The target is an Immunity protein 30 domain-containing protein, or possibly one domain of it: MTIGNVYSGEWSSVKEAENNFLFAKHYFRKSHDFFEKILLIINNVSEQGAVLRFIRDEDFDNSHLEILIPIVIDIAVDGNIDNFHFARDVLIKNSKNNIVRDGLTSIFDELIISRDEYMYRRVAELLIFLSYNDLRERLMDECKKSNNDDIKEIYSDFIKKYNIS

The starting design is a 70-residue minibinder: MDRRFRSSLRAILRAFERLRSSLSPDHARIFRSALSRLRSAADSGGTFTRSEFIEFIIALYRLKKKSKKS

A model of the two together, with the target as the first chain:
């Protein structure tokens, strides 16, 4: 009895596609210019989602992450609506790595000064998912004390939605 | 639009500090000149887009690859 006989031909096709995909990823990863290719691909908006999923699903060492994470943070905060969720997934996967915390910390003052409601909302939600509570509290305090009604609304919206206090 | 990569300059310098020691003298000069121009732009209030940051990093990796083939 083979796996195809136990379940179905359709399931066998799923397993074959998975194996082909895993092989293709292994082959790509072994190329000598692999990381240069990652950078070329992430700079192309039409391919950006696919390469962000690759970065989320594969392991990268810290020398690569130090370069990738600032790029991924920018996409998560100020990127295309179709792709920013994939960038967020990459950051969540790597949340225990100090490179992510250091990267967010490095842009935090610039974010605060910008008073950009769109970026504030994306970063606030990201900080909840990362459990970076010190940075989240700093951002929420800035929202609470703001003279801008739209930014103040972020504070009340997030308290209500995420039950935080 | 993506003008916020000035703050990433220190991360670039950290990621590529060891690259400098492995470059030929000609490539080391080009590398130092590129970093000097980036620092000068950052100090004068210049900005990087995400694409400019990525393209600079690609250029540094190509320099590293060339130095290894010497």
């Amino acid at each position: 009895m083979t796996i195809g006989n136990v379940y179905s031909g359709e399931w066998s096709s799923v397993k074959e596609a998975e194996n082909n995909f895993l092989f293709a990823k292994h082959y790509f990863r072994k190329s000598h210019d692999f990381f240069e290719k990652i950078l070329l691909i992430i700079n192309n908006v039409s391919e950006q989602g696919a390469v962000l999923r690759f970065i989320r699903d594969e392991d990268f060492d810290n020398s690569h992450l130090e370069i990738l994470i600032p790029i991924v943070i920018d996409i998560a905060v100020d990127g295309n609506i179709d792709n920013f969720h994939f960038a967020r997934d990459v950051l969540i996967k790597n949340s225990k790595n100090n490179i992510v915390r250091d990267g967010l910390t490095s842009i935090f003052d610039e974010l605060i000064i910008s008073r950009d409601e769109y970026m504030y909302r994306r970063v606030a939600e990201l900080l909840i998912f990362l459990s970076y509570n010190d940075l989240r509290e700093r951002l929420m305090d800035e929202c609470k004390k703001s003279n801008n009604d739209d930014i103040k609304e972020i504070y009340s919206d997030f308290i209500k939605k995420y039950n935080i206090s | 639009m993506d003008r916020r990569f000035r703050s990433s300059l220190r991360a670039i310098l950290r990621a590529f500090e060891r690259l400098r020691s492995s470059l030929s003298p000609d490539h080391a000069r080009i590398f130092r000149s590129a970093l000097s121009r980036l620092r000068s732009a950052a100090d004068s209030g210049g900005t990087f887009t995400r694409s400019e940051f990525i393209e600079f990093i690609i250029a540094l990796y190509r320099l590293k690859k060339k130095s290894k083939k010497s």

The site is mostly helical, with hydrophobic target residues F35, L39, L40, I67, P70, I71 and I75 flanked by acidic E36, D74 and D78. The binder meets it with helices 1 and 3. All structures and binding outcomes here are computed, not measured. Each variant is made from, and compared with, the best design so far, called the template.

In binder helix 3, F53 rests on target I71 and I57 on target I67. Could F53I with I57S give a tighter hold? No, the predicted hold is looser, and the binder cannot be placed reliably. Losing hydrophobic bulk probably hurts, though neither mutation is tested alone.

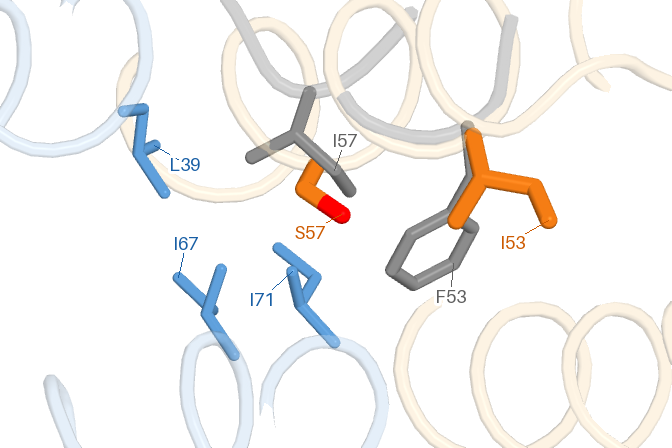
F53I and I57S near target L39, I67 and I71, with old side chains gray, new ones orange and target residues blue. In every panel, a dashed line is a polar contact in that particular model; a bond that most other predictions lack is treated as absent in the text.

Binder S7, in helix 1, grazes target S106. Is S7Y affinity-enhancing, affinity-reducing or neutral? Neutral, by prediction, so the template stays. The tyrosine lies against target P70 and I107, but the binder shifts and its R4 loses a salt bridge to target D78, perhaps cancelling the gain.

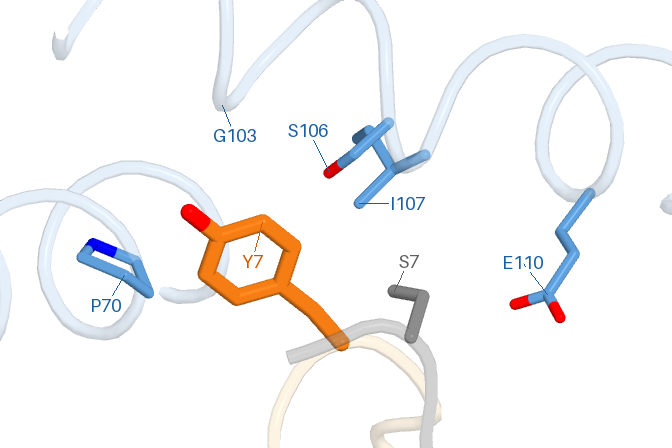
S7Y near target P70, S106, I107 and E110.

Binder I58, in helix 3, sits against target E36, L39 and L40. Is the binder improved by I58W? It appears not; predicted binding worsens, with no dependable docking. Tryptophan may be too large for this spot.

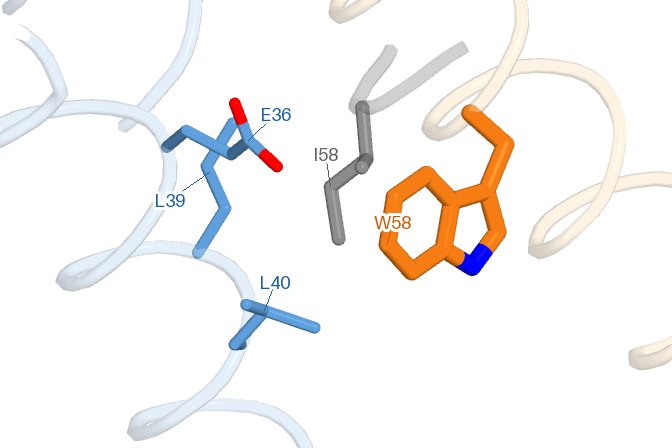
I58W laid onto the template's pose, near target E36, L39 and L40.

Binder S8 touches target P70, while R37, in helix 2, has no lasting target contact. Do S8G and R37E together improve or worsen binding? They improve it in the prediction, and both enter the template. Neither new residue keeps contact with the target, but binder R18 gains a salt bridge to target E66. Removing a side chain may let helix 1 settle differently, though the credit cannot be divided.

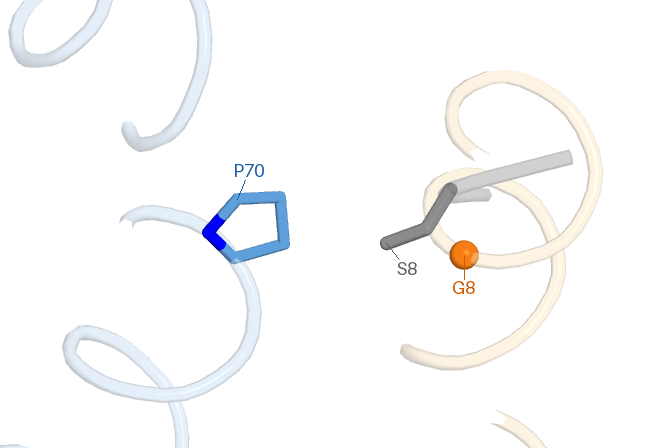
S8G beside target P70.

Binder R4 now pairs with target D74 and D78 and makes a backbone hydrogen bond to E110; binder R62, in helix 3, pairs with target E36. Is R4Q with R62K harmful or helpful? Very harmful, the prediction suggests, and the binder's position becomes uncertain. Glutamine lacks the charge for a salt bridge and lysine has less reach than arginine, so either could contribute.

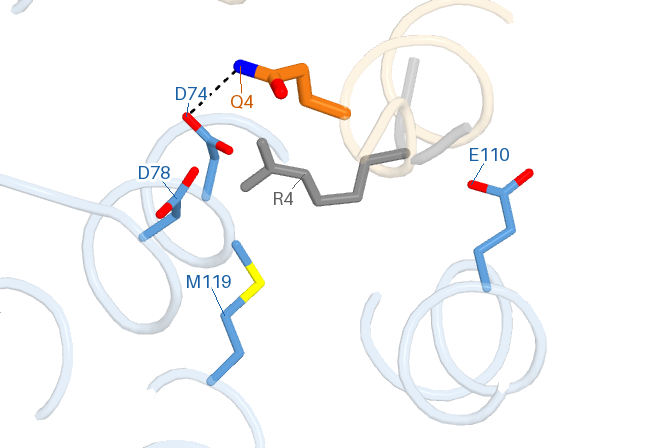
R4Q near target D74, D78, E110 and M119.

Binder S51, in helix 3, hydrogen-bonds to N43 in a target loop. Does S51G strengthen the hold? Yes, predicted binding strengthens, and G51 is kept. Glycine only brushes N43, so the hydrogen bond seems dispensable. The contacts do not explain the gain.

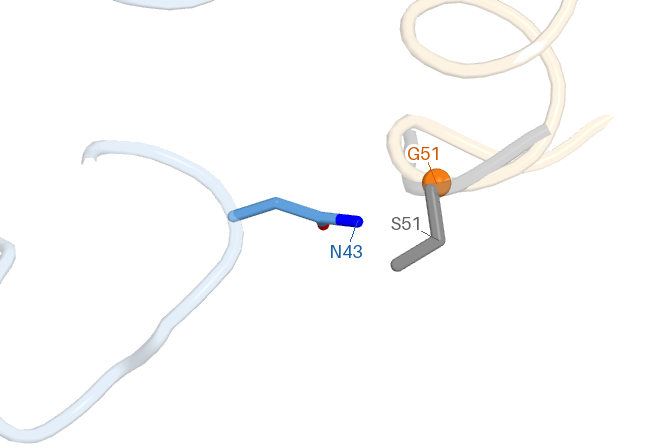
S51G beside target N43.

Binder F53 covers target I67 and I71, and its neighbor I54 meets target L39, N43 and I71. Could F53E with I54E tighten the hold? No, the modelled hold is far looser, and no credible arrangement emerges. Burying carboxylates against hydrophobic side chains is probably costly, especially on an already acidic surface.

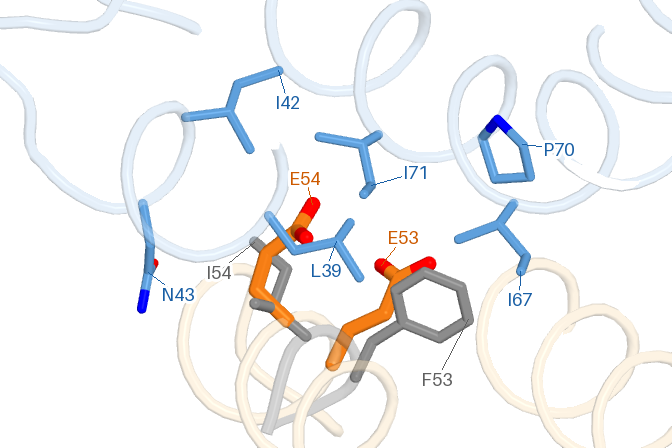
F53E and I54E laid onto the template's pose, near target L39, N43, I67 and I71.

Binder F53 and I58 lie over target I67 and I71 and target E36, L39 and L40, respectively. Where does F53L with I58V fall: enhancing, reducing or neutral? It is predicted to reduce affinity sharply, leaving the docking unresolved. Both replacements are hydrophobic but smaller, which suggests that filling the space matters too.

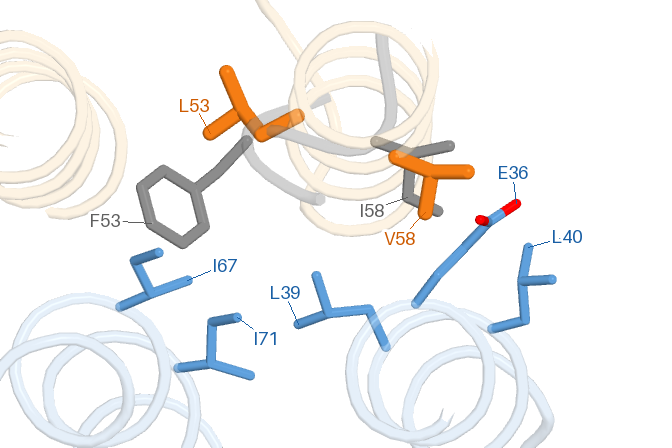
F53L and I58V near target E36, L39, L40, I67 and I71.

Binder F5, in helix 1, leans on target P70 and D74, and binder I57 on target L39 and I67. Is the design improved by F5H with I57R? It appears not; computed binding is much worse, with no trustworthy placement. A charge forced into the hydrophobic patch is a plausible cause, though the more polar histidine may share the blame.

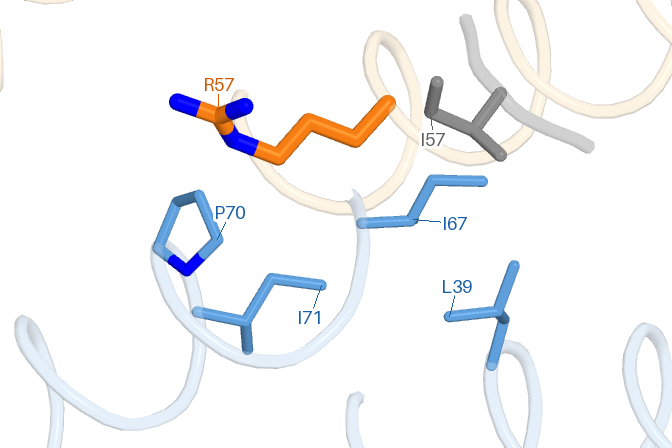
I57R near target L39, I67, P70 and I71.

Binder R18, in helix 1, pairs with target E66 and touches S63, hydrogen-bonding to its backbone; binder F53 still covers target I67 and I71. Does R18S with F53E improve or worsen binding? It greatly worsens predicted binding, and the complex is poorly defined. Serine cannot keep the salt bridge, but F53E also appeared in an earlier steep drop, so the cost of R18S is unknown.

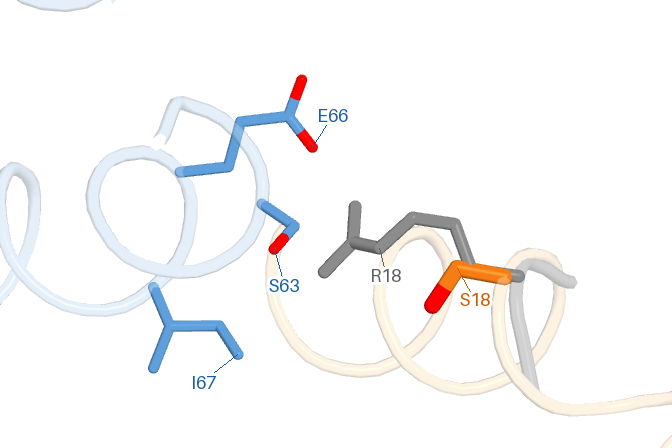
R18S laid onto the template's pose, near target S63, E66 and I67.

In this template, binder R3 of helix 1 forms salt bridges with target D74 and D78 and lies against M119. Is R3A harmful or helpful? Harmful, according to the prediction. Alanine touches only target E110, and binder F5 leaves target P70. Binder R4 picks up D74, but apparently cannot make up for the lost arginine.

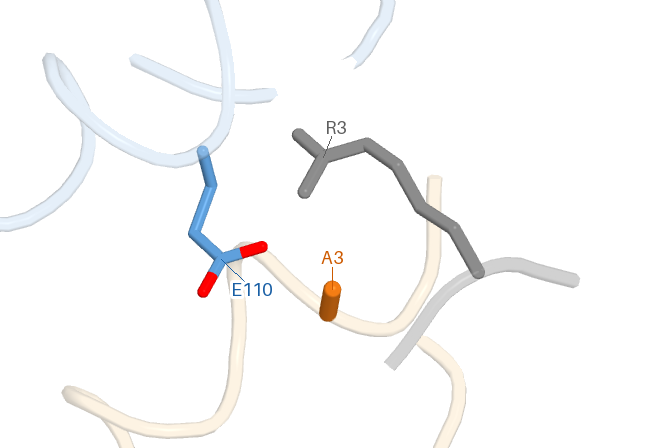
R3A beside target E110, with the old binder laid onto the new pose.

Binder R4, in the same template, only skims target E110. Does R4P strengthen the hold? No, predicted binding stays roughly where it was, and R4 remains. Proline skims E110 too. Probably little is lost because R3 is the one engaging the aspartates, and proline is often tolerated in a helix's first turn.

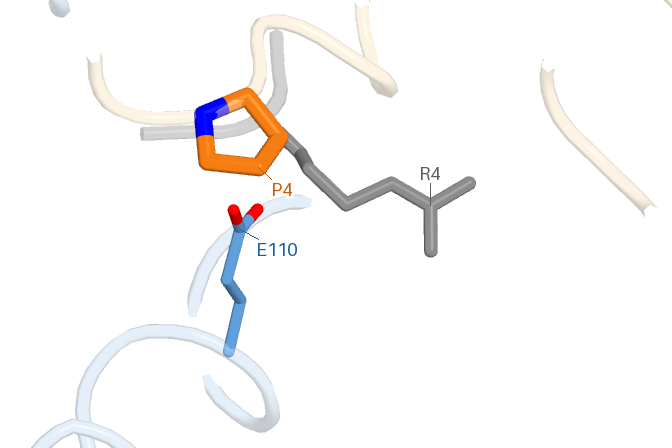
R4P beside target E110.

Binder D2, at the start of helix 1, makes no persistent target contact. Could D2K give a tighter hold? Yes, a tighter hold is predicted, and K2 joins the template. Lysine makes no persistent contact either. Reversing the charge may help at long range on this acidic site, but the contacts offer no explanation.

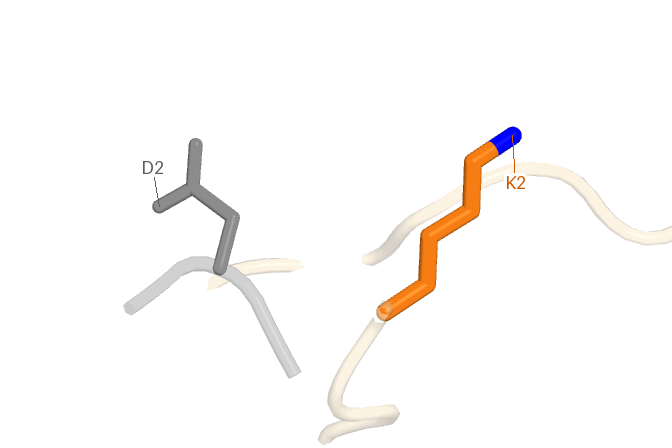
D2K, with the old binder laid onto the new pose and no target residue close enough to draw.

Binder R50, in helix 3, lies along target I71, D74 and I75 and forms a salt bridge with D74. Is R50L enhancing, reducing or neutral? Strongly affinity-reducing in the model, with no settled binding position. Arginine likely suits this boundary because its stem covers the isoleucines while its tip meets the aspartate; leucine offers only hydrophobic contact.

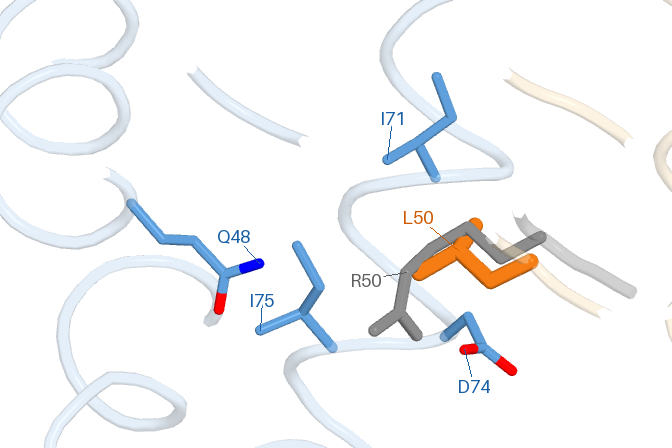
R50L near target Q48, I71, D74 and I75.

Binder R10, in helix 1, has no regular target partner, while binder I57 touches target L39 and I67. Is the binder improved by R10K with I57L? It appears so in the prediction, and both carry forward. K10 forms a salt bridge with target E110, and L57 rests on target I71.

The binder also shifts: its R3 reaches target S114 and its R4 pairs with target D74 and D78, while its F5 leaves P70 and D74 and its R18 loses the hydrogen bond to S63. Better charge pairing along helix 1 may explain the gain, but neither mutation can be credited alone.

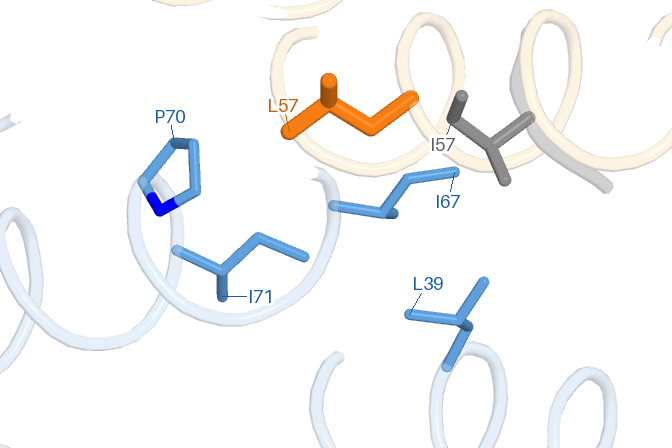
I57L near target L39, I67, P70 and I71.

Binder S7 now nestles against target I107 and E110. Does S7Y improve or worsen binding here? It worsens predicted binding severely. Tyrosine moves onto target P70. Binder F5, I54 and I58 gain contact with target D74, L39 and L40, respectively, but R3 loses S114 and R4 loses its salt bridges to D74 and D78. A ring tolerated earlier seems too bulky once helix 1 sits this way.

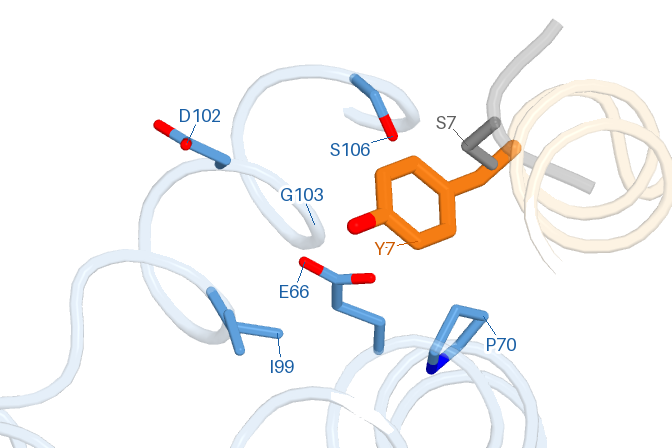
S7Y near target P70, D102, G103 and S106, with the old binder laid onto the new pose.

Binder R4 pairs with target D74 and D78 in the current template. Is R4P harmful or helpful now? Very harmful, as modelled. Proline only grazes target E110, and the binder moves. Its R18, I54 and L57 gain contact with target S63, L39 and I67, respectively, but R3 leaves S114 and S7 leaves I107 and E110. The mutation that was neutral before probably hurts because R4 now has salt bridges to lose.

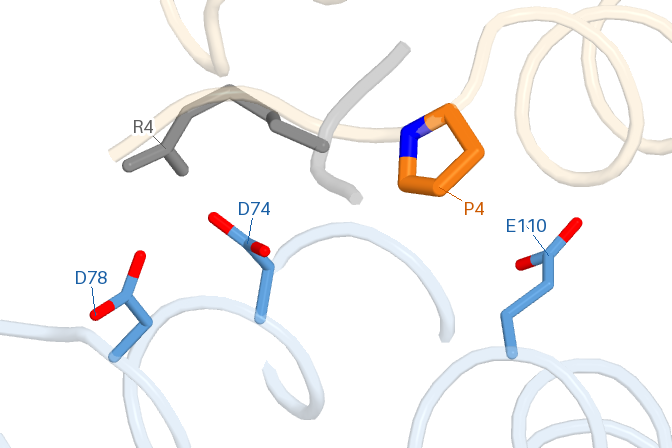
R4P near target D74, D78 and E110.

The best design carries D2K, S8G, R10K, R37E, S51G and I57L. It is predicted to bind far better than the start, with a confidently modelled interface: MKRRFRSGLKAILRAFERLRSSLSPDHARIFRSALSELRSAADSGGTFTRGEFIEFLIALYRLKKKSKKS

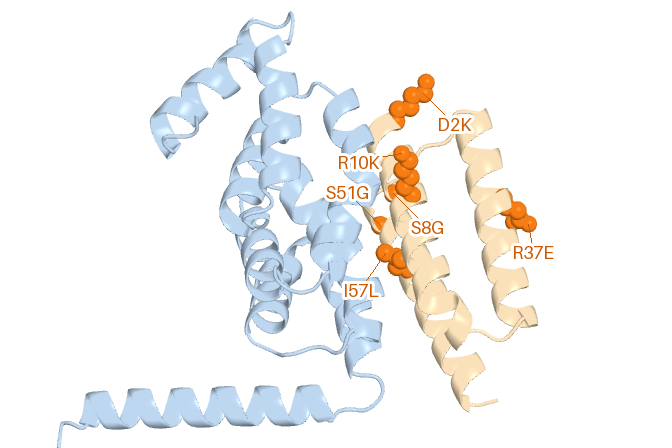
The final complex, target pale blue and binder pale orange, with side chains that differ from the start as orange spheres.

For this target, the predictions favor a hydrophobic center ringed by positive charge. Binder F53, I54, L57, I58 and Y61 cover target F35, L39, I67, P70 and I71. An aromatic ring at 53 and medium aliphatic side chains at 54, 57 and 58 appear to suit, although most of that evidence comes from paired mutations.

At the rim, the predictions favor arginine at binder positions 3, 4 and 50, facing target D74 and D78. In the final model, binder R6 and K10 also pair with target E110, R14 with D102, R18 with E66, R62 with E36, and K65 with D33 and E36. Small residues suit binder positions 7 and 51. The changes to avoid are charging or shrinking the hydrophobic center, adding bulk at 7 or 58, and removing an arginine while it engages the target's aspartates.